A phenylalanine on the helical surface of the flagellar secretion chaperone FliS lay against the first helix of an 85-residue minibinder, in a site rich in leucines and isoleucines. All structures here were computed, and each verdict reflects a predicted interface score, not a measured affinity.

Target sequence: MFTARAGIAQYQQVGNQSVTYADPWQLIGMLFDGALDRVAQARHAMQIGQIAVKGERIGKAISILEGLRGSLNHELDPQFAGNLDALYEYMQRRLLEASLHNAEQALDEVARLLRELKSGWDAIPQEARDVGRHQAEQRGTHD

Starting binder: MISEDEVRRLIRAVLRQIRKNRGLFALVEDGIAENKAARNGRSDDDDDDAIEGVADLLDDAFDDDEEFERGLRLFLRLRRARRRR

Predicted starting complex, target first:
Amino acid sequence: MFTARAGIAQYQQVGNQSVTYADPWQLIGMLFDGALDRVAQARHAMQIGQIAVKGERIGKAISILEGLRGSLNHELDPQFAGNLDALYEYMQRRLLEASLHNAEQALDEVARLLRELKSGWDAIPQEARDVGRHQAEQRGTHD
Amino acid sequence: MISEDEVRRLIRAVLRQIRKNRGLFALVEDGIAENKAARNGRSDDDDDDAIEGVADLLDDAFDDDEEFERGLRLFLRLRRARRRR
């Protein structure tokens, strides 16, 4: 559900020249961070017995993962996209289990998996980020 | 339903592929832009639906307006770069 503050209309005009290069890694990394924050908030709410807050935060984490799953391009690299999709799906199921059964260990597992993904995501050199822009030019192997 | 052993294998495989960086980032970037456009048709008005979808995702991820705005502006720049090539 879109928040109806004054934000969207003022952002639709992308013309500010403060940034010269779009970096998709920042957006994905931000979503990993957001999911981690929601899991941590849910864990805290669970520990102090705030059931409604726990459920809301878990629901947001599940929604973030659904957005990440929808962003995968299964046509370009089906094995990578499939592996990552299966991992996101597993995390969503563990989050649901945590919500239904107050399973702190399920939250801890999801947080660990997200931290591993985030760490791998952040470790990629910027040169490799640029190489991935054109996949149709070279022989069967390129970086 | 995958087992815990399969999950460990899966995360290792994913991390290996990320480290090899074989066009991996272009796949994720293209997936974000293409998936939203394909779901909503091919008109220029489809930009509003994709923007709304990402805005909802960012609203789920962040309470802070500065983080929300940064994420949305980043998405809009990615879409503009993709359309211009």

Round 1 made two substitutions in the binder: Ala55Gln, where the alanine touched target Ile8, and Leu74Gln, where the leucine lay against target Gln26 and Leu27. The variant scored far below the starting design and had no reliable pose. Polar amides may have suited these greasy contacts poorly.

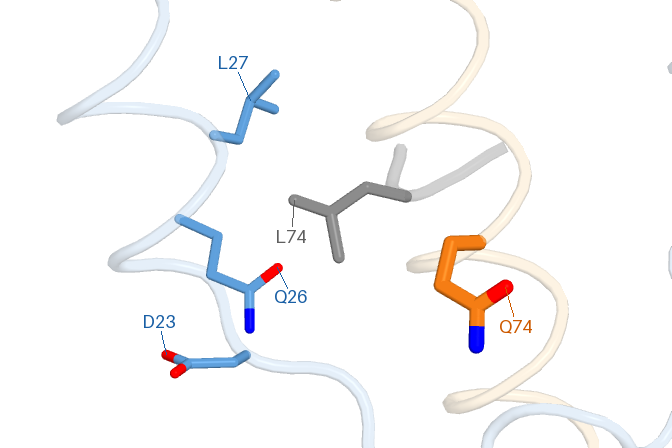
Leu74Gln is overlaid on the earlier pose near target Gln26 and Leu27, with the old side chain gray, the new one orange and target residues blue. Dashes in these pictures mark polar contacts in a single prediction; only those that persist from model to model count as bonds in the text.

Round 2 paired Phe25Leu with Leu57Thr. The loop phenylalanine met target Trp25, Ile124, Ala128 and Arg129, while the leucine, in helix 3, met target Leu31, Ile64 and Gly67. The predicted effect was strongly negative, and the placement became uncertain. Both replacements were smaller, so lost hydrophobic packing was a plausible cause.

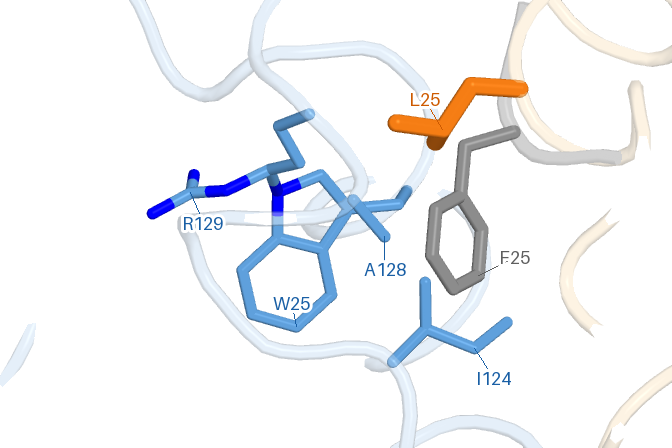
Phe25Leu is shown with target Trp25, Ile124, Ala128 and Arg129.

Round 3 introduced Ile2Trp, Gln17Trp, Leu57Phe and Glu67Phe. The old residues touched target Tyr90, Phe80, the Leu31 patch and, faintly, Met30, respectively. This design fell far below the running best, with no dependable pose. The added rings may have crowded the interface.

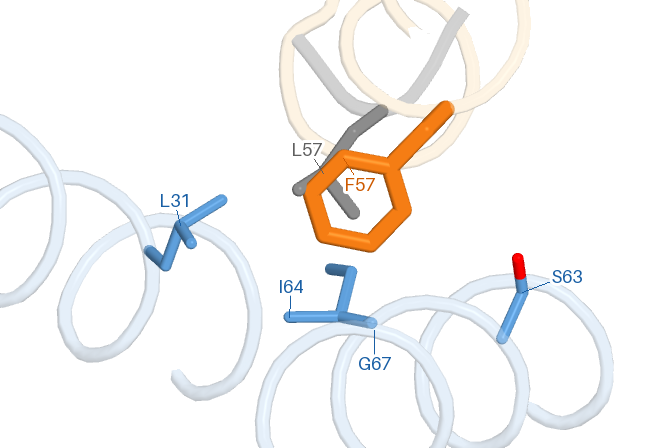
Leu57Phe is shown with target Leu31, Ser63, Ile64 and Gly67.

Round 4 combined Ala26Leu, Asn35Tyr, Asp59Trp and Leu76Tyr. Ala26 had no stable partner, Asn35 hydrogen-bonded to the backbone of target Gly70, Asp59 grazed target Met1 and Arg38, and Leu76 rested on target Tyr11. It scored below the running best. No trustworthy pose emerged to show which larger side chain mattered.

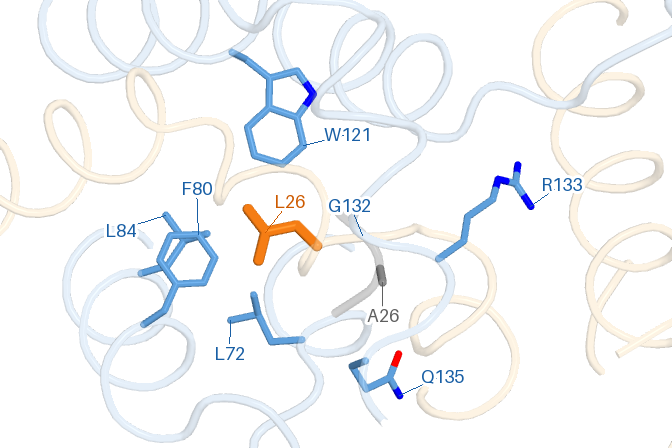
Ala26Leu is overlaid on the earlier pose near target Leu72, Phe80, Leu84 and Trp121.

In round 5 came Asp60Phe, Ala61Thr, Glu69Asp and Leu72Asn. Asp60 had touched target Lys60 and hydrogen-bonded to Ser63 and, through its backbone, Arg38. Ala61 sat on target Ile64, and both Glu69 and Leu72 met target Tyr11, the glutamate with a hydrogen bond. The predicted effect was large and negative. The pose was unresolved, perhaps because polar and nonpolar contacts were disturbed together.

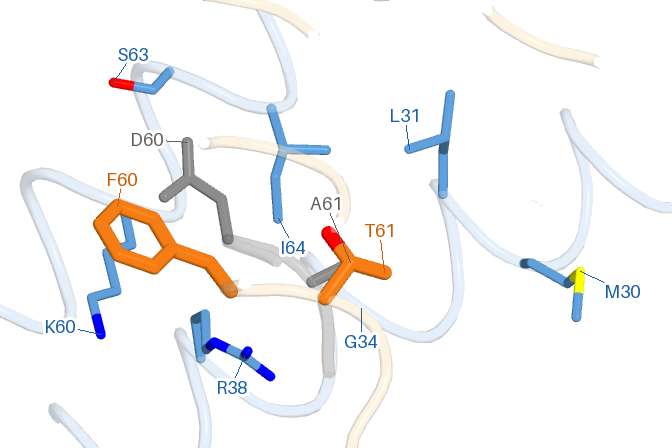
Ala61Thr and Asp60Phe are shown with target Arg38, Lys60, Ser63 and Ile64.

Round 6 tried Ile2Thr, Leu15Trp, Asn35Leu and Ala61Asp, at positions that touched target Tyr90, Glu116, Gly70 and Ile64, respectively. The score landed far below the running best, without a credible pose. Burying a carboxylate against the isoleucine could have been costly, as could losing the asparagine's hydrogen bond.

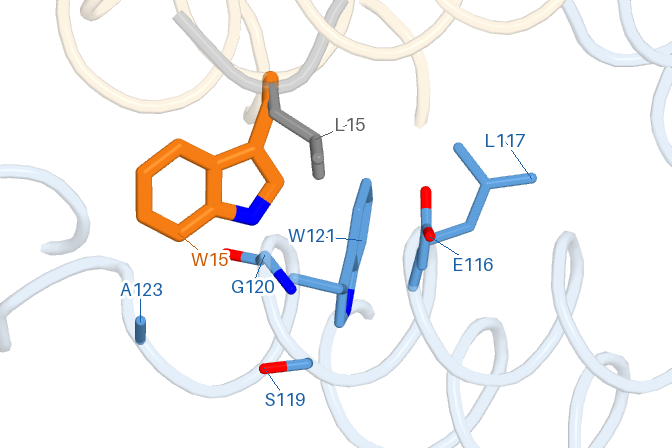
Leu15Trp is shown with target Glu116, Leu117, Gly120 and Trp121.

Round 7 joined Gln17Ser, at the contact with target Phe80, to Asp63Arg, at a salt bridge with target Arg38. The predicted effect was sharply negative, leaving the pose in doubt. The charge reversal probably replaced attraction with repulsion, and serine offered the ring less surface.

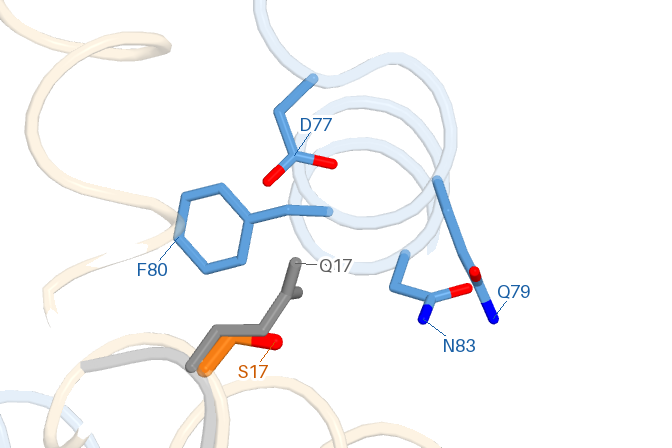
Gln17Ser is shown with target Asp77, Gln79, Phe80 and Asn83.

Round 8 tested Ile51His and Arg77Tyr, where the isoleucine lay on target Ile8 and the arginine just brushed target Ala22. The pair scored below the running best and could not be placed with confidence. Histidine may have been too polar for its aliphatic partner.

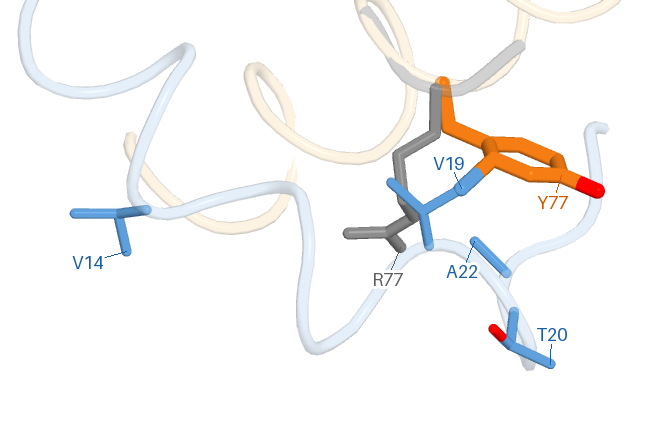
Arg77Tyr is shown with target Val14, Val19, Thr20 and Ala22.

Round 9 brought Leu27Met, Glu29Pro, Ala81Glu and Arg84Ala. Leu27 touched target Leu76 and Asp77, Glu29 met target Pro24, Ala81 grazed target Ala22, and Arg84 had no regular partner. The variant scored far above the starting design and became the running best, with all four substitutions carried forward.

Met27 now reached target Ile28, Ser71, Leu72 and Trp121, and the binder's Ala26 formed a backbone hydrogen bond with target Asn73. In helix 1, Met1 gained target Tyr90 and Val14 gained target Leu87. Pro29 and Ala84 made no lasting contact, and Glu81 still only grazed Ala22. The flexible methionine may have fitted a hydrophobic recess while proline stiffened the adjoining backbone, but neither was tested alone.

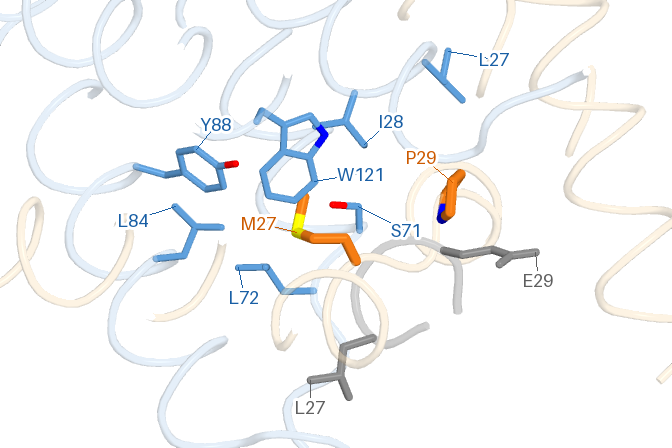
Leu27Met and Glu29Pro are shown near target Ile28, Ser71, Leu72 and Trp121, with the old binder overlaid on the new pose.

Round 10 made Ile11Leu, Lys20Gln, Glu52Asp and Phe68Leu. Ile11 nestled among target Leu87, Leu113, Glu116 and Leu117, Glu52 skimmed target Phe2, and the other two had no persistent contact. The predicted effect was negative. Leu11 kept all its partners except Leu113, and the other new residues stayed clear of the target, so the contacts did not settle the cause.

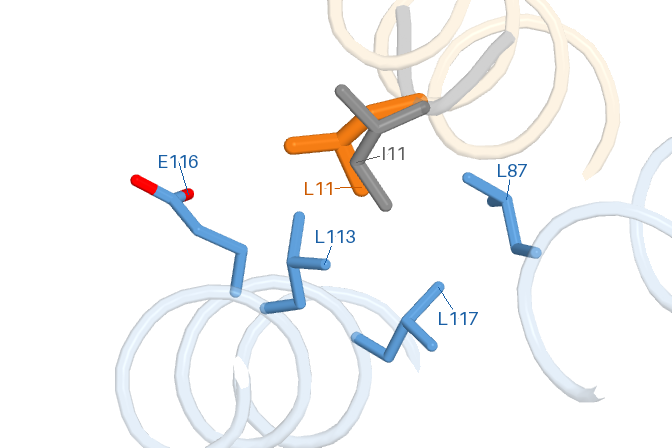
Ile11Leu is shown with target Leu87, Leu113, Glu116 and Leu117.

Round 11 changed the same isoleucine through Ile11Phe, alongside Val28Ser, Ala61Gln and Arg70Leu. Val28 touched target Asn73 and shared a backbone hydrogen bond with Ser71, Ala61 met target Ile64, and Arg70 hydrogen-bonded to target Gln26 while lying on Met30. The result was far below the running best, with no firm pose. Phenylalanine and glutamine may have overfilled snug positions.

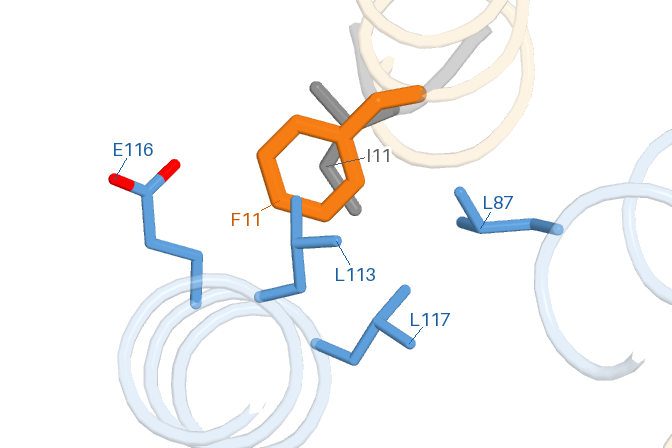
Ile11Phe is shown with target Leu87, Leu113, Glu116 and Leu117.

Round 12 comprised Arg22Tyr, Phe62Tyr, Asp64Asn and Leu72Met. Arg22 formed a salt bridge with target Asp77, Phe62 lay on target Met30 and Gly34, Asp64 had no consistent partner, and Leu72 touched target Val14. It scored below the running best. Tyr62 hydrogen-bonded to the backbone of target Met30 and, through its own backbone, to Arg5, which Asn64 grazed. Met72 met target Tyr11. These gains perhaps failed to offset the salt bridge lost with Tyr22 and packing lost elsewhere.

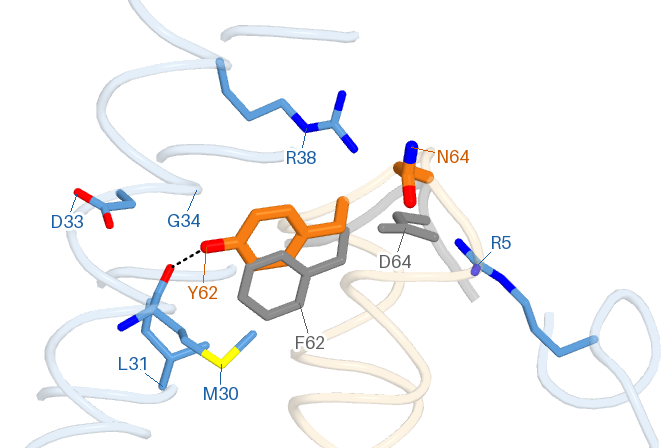
Phe62Tyr and Asp64Asn are shown with target Arg5, Met30, Gly34 and Arg38.

Round 13 paired Met27Asp, in the recess by target Leu72 and Trp121, with Arg70Ile, beside target Gln26 and Met30. The predicted effect was heavily negative, and no convincing pose remained. Aspartate likely placed a charge in oily surroundings, while isoleucine could not supply the arginine's hydrogen bond.

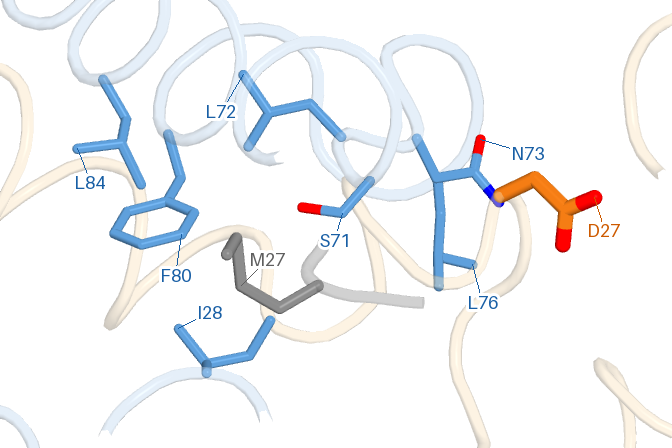
Met27Asp is overlaid on the earlier pose near target Ile28, Ser71 and Leu72.

Round 14 tried Ala26Val and Leu74Tyr. The alanine touched target Phe80 and made the backbone bond to Asn73, and the leucine covered target Ala22, Gln26 and Leu27. The design came in below the running best. Val26 kept its contacts and added target Ala81, whereas Tyr74 left Ala22 and Leu27 for Met30. Losing that aliphatic fit may have outweighed the gain.

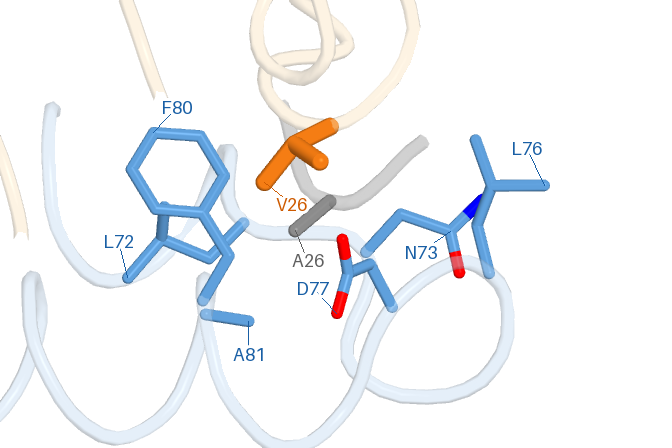
Ala26Val is shown with target Asn73, Phe80 and Ala81.

Round 15 combined Ile11Leu, in the cluster around target Leu87, with Ile32Leu, against target Ser71. The predicted effect was positive, and both substitutions entered the running best. Leu11 again lost only Leu113, Leu32 stayed on Ser71, and the binder's Leu15 and Met27 lost target Glu116 and Trp121, respectively. These contacts did not explain the rise, though leucine's stronger helix preference might have helped. Since Ile11Leu had also appeared in round 10, its effect could not be separated from that of its companions.

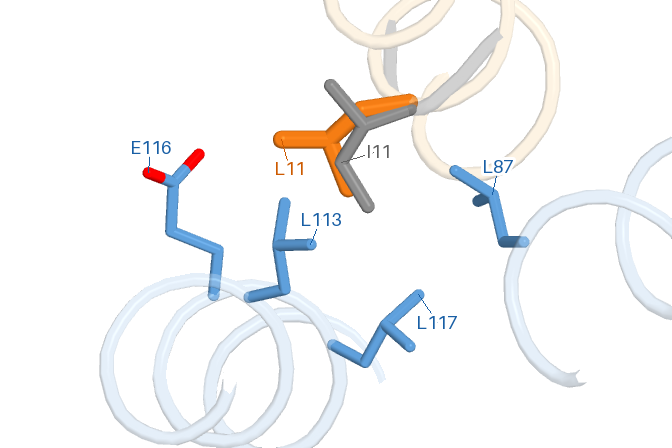
Ile11Leu is shown beside target Leu87, Leu113, Glu116 and Leu117.

Round 16 introduced Val7Phe, Arg22Trp, Asp60Met and Ala61Asp. Val7 touched target Tyr90 and Leu113, Arg22 now lacked a steady partner, Asp60 retained its bonds to target Arg38 and Ser63, and Ala61 sat on target Ile64. The variant scored far below the running best and had no secure pose. Crowding, a lost hydrogen bond or buried charge could each have contributed.

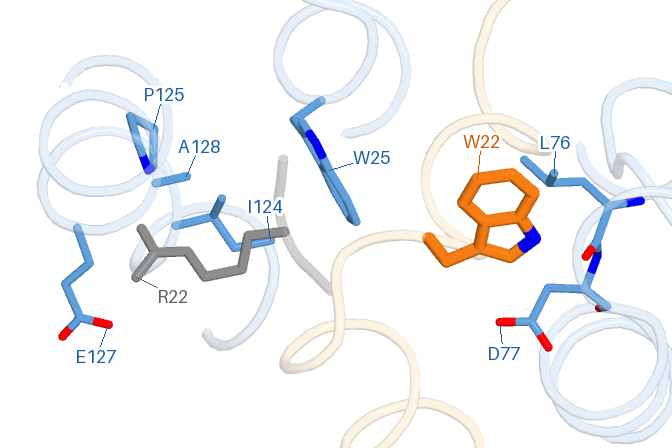
Arg22Trp is overlaid on the earlier pose near target Trp25, Asp77 and Ile124.

Round 17 made Ile18Val, Arg22Leu, Ala26Val and Arg73Phe. Ile18 sat among target Trp25, Phe80, Trp121 and Ile124, Arg22 was unengaged, Ala26 brushed target Asn73 and Leu76, and Arg73 lay on target Tyr11. The predicted effect was strongly negative. Val18 lost both tryptophans, and Leu22 only grazed target Asp77. Val26 met target Asp77, Phe80 and Ala81, Phe73 moved to target Gln12, Gly15 and Val19, and the binder's Lys36 lost its hydrogen bond to target Ser63. An underfilled aromatic pocket was one plausible cause.

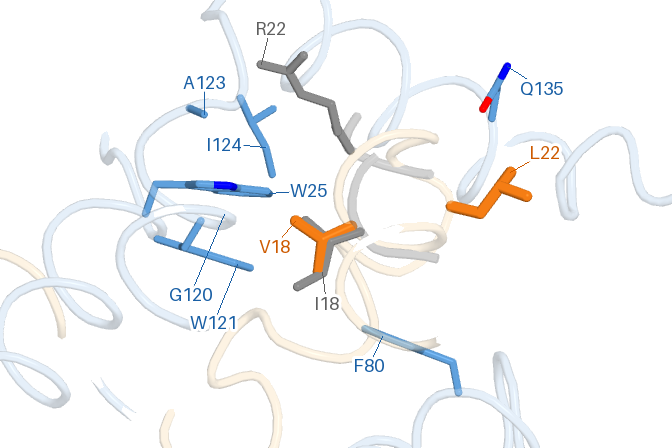
Ile18Val and Arg22Leu are shown with target Trp25, Phe80, Trp121 and Ile124.

The best design overall came from round 15 and carried Ile11Leu, Leu27Met, Glu29Pro, Ile32Leu, Ala81Glu and Arg84Ala. It scored far above the start, with a confidently predicted interface.

Final binder: MISEDEVRRLLRAVLRQIRKNRGLFAMVPDGLAENKAARNGRSDDDDDDAIEGVADLLDDAFDDDEEFERGLRLFLRLRRERRAR

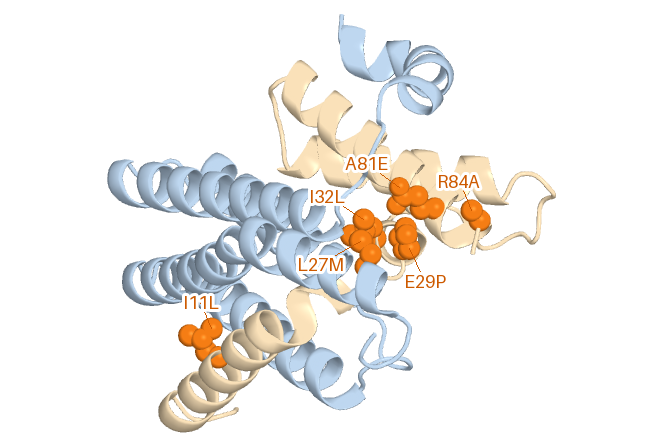
The final complex shows the target in pale blue, the binder in pale orange and side chains that differ from the start as orange spheres.

Taken together, the predictions favored an aliphatic face on binder helix 1: Val7, Leu10, Leu11 and Val14 along the target surface around Leu87, and Ile18 against the target's aromatic cluster. They also favored binder Leu57 and a small Ala61 at target Ile64, Phe62 on target Met30, and Leu74 and Leu78 on target Leu27. Methionine at binder position 27 belonged to the largest gain, although it ended up against target Pro24, so its role remained uncertain.

The preferred polar contacts were largely acidic, with binder Asp59 and Asp65 pairing with target Arg5, Asp63 with target Arg38, and Asp60 with target Ser63. The models argued against charged or polar groups at hydrophobic contacts, larger rings in snug positions, shortening Ile18 and reversing the charge of Asp63. Because every round changed several residues, each of these preferences remained an inference.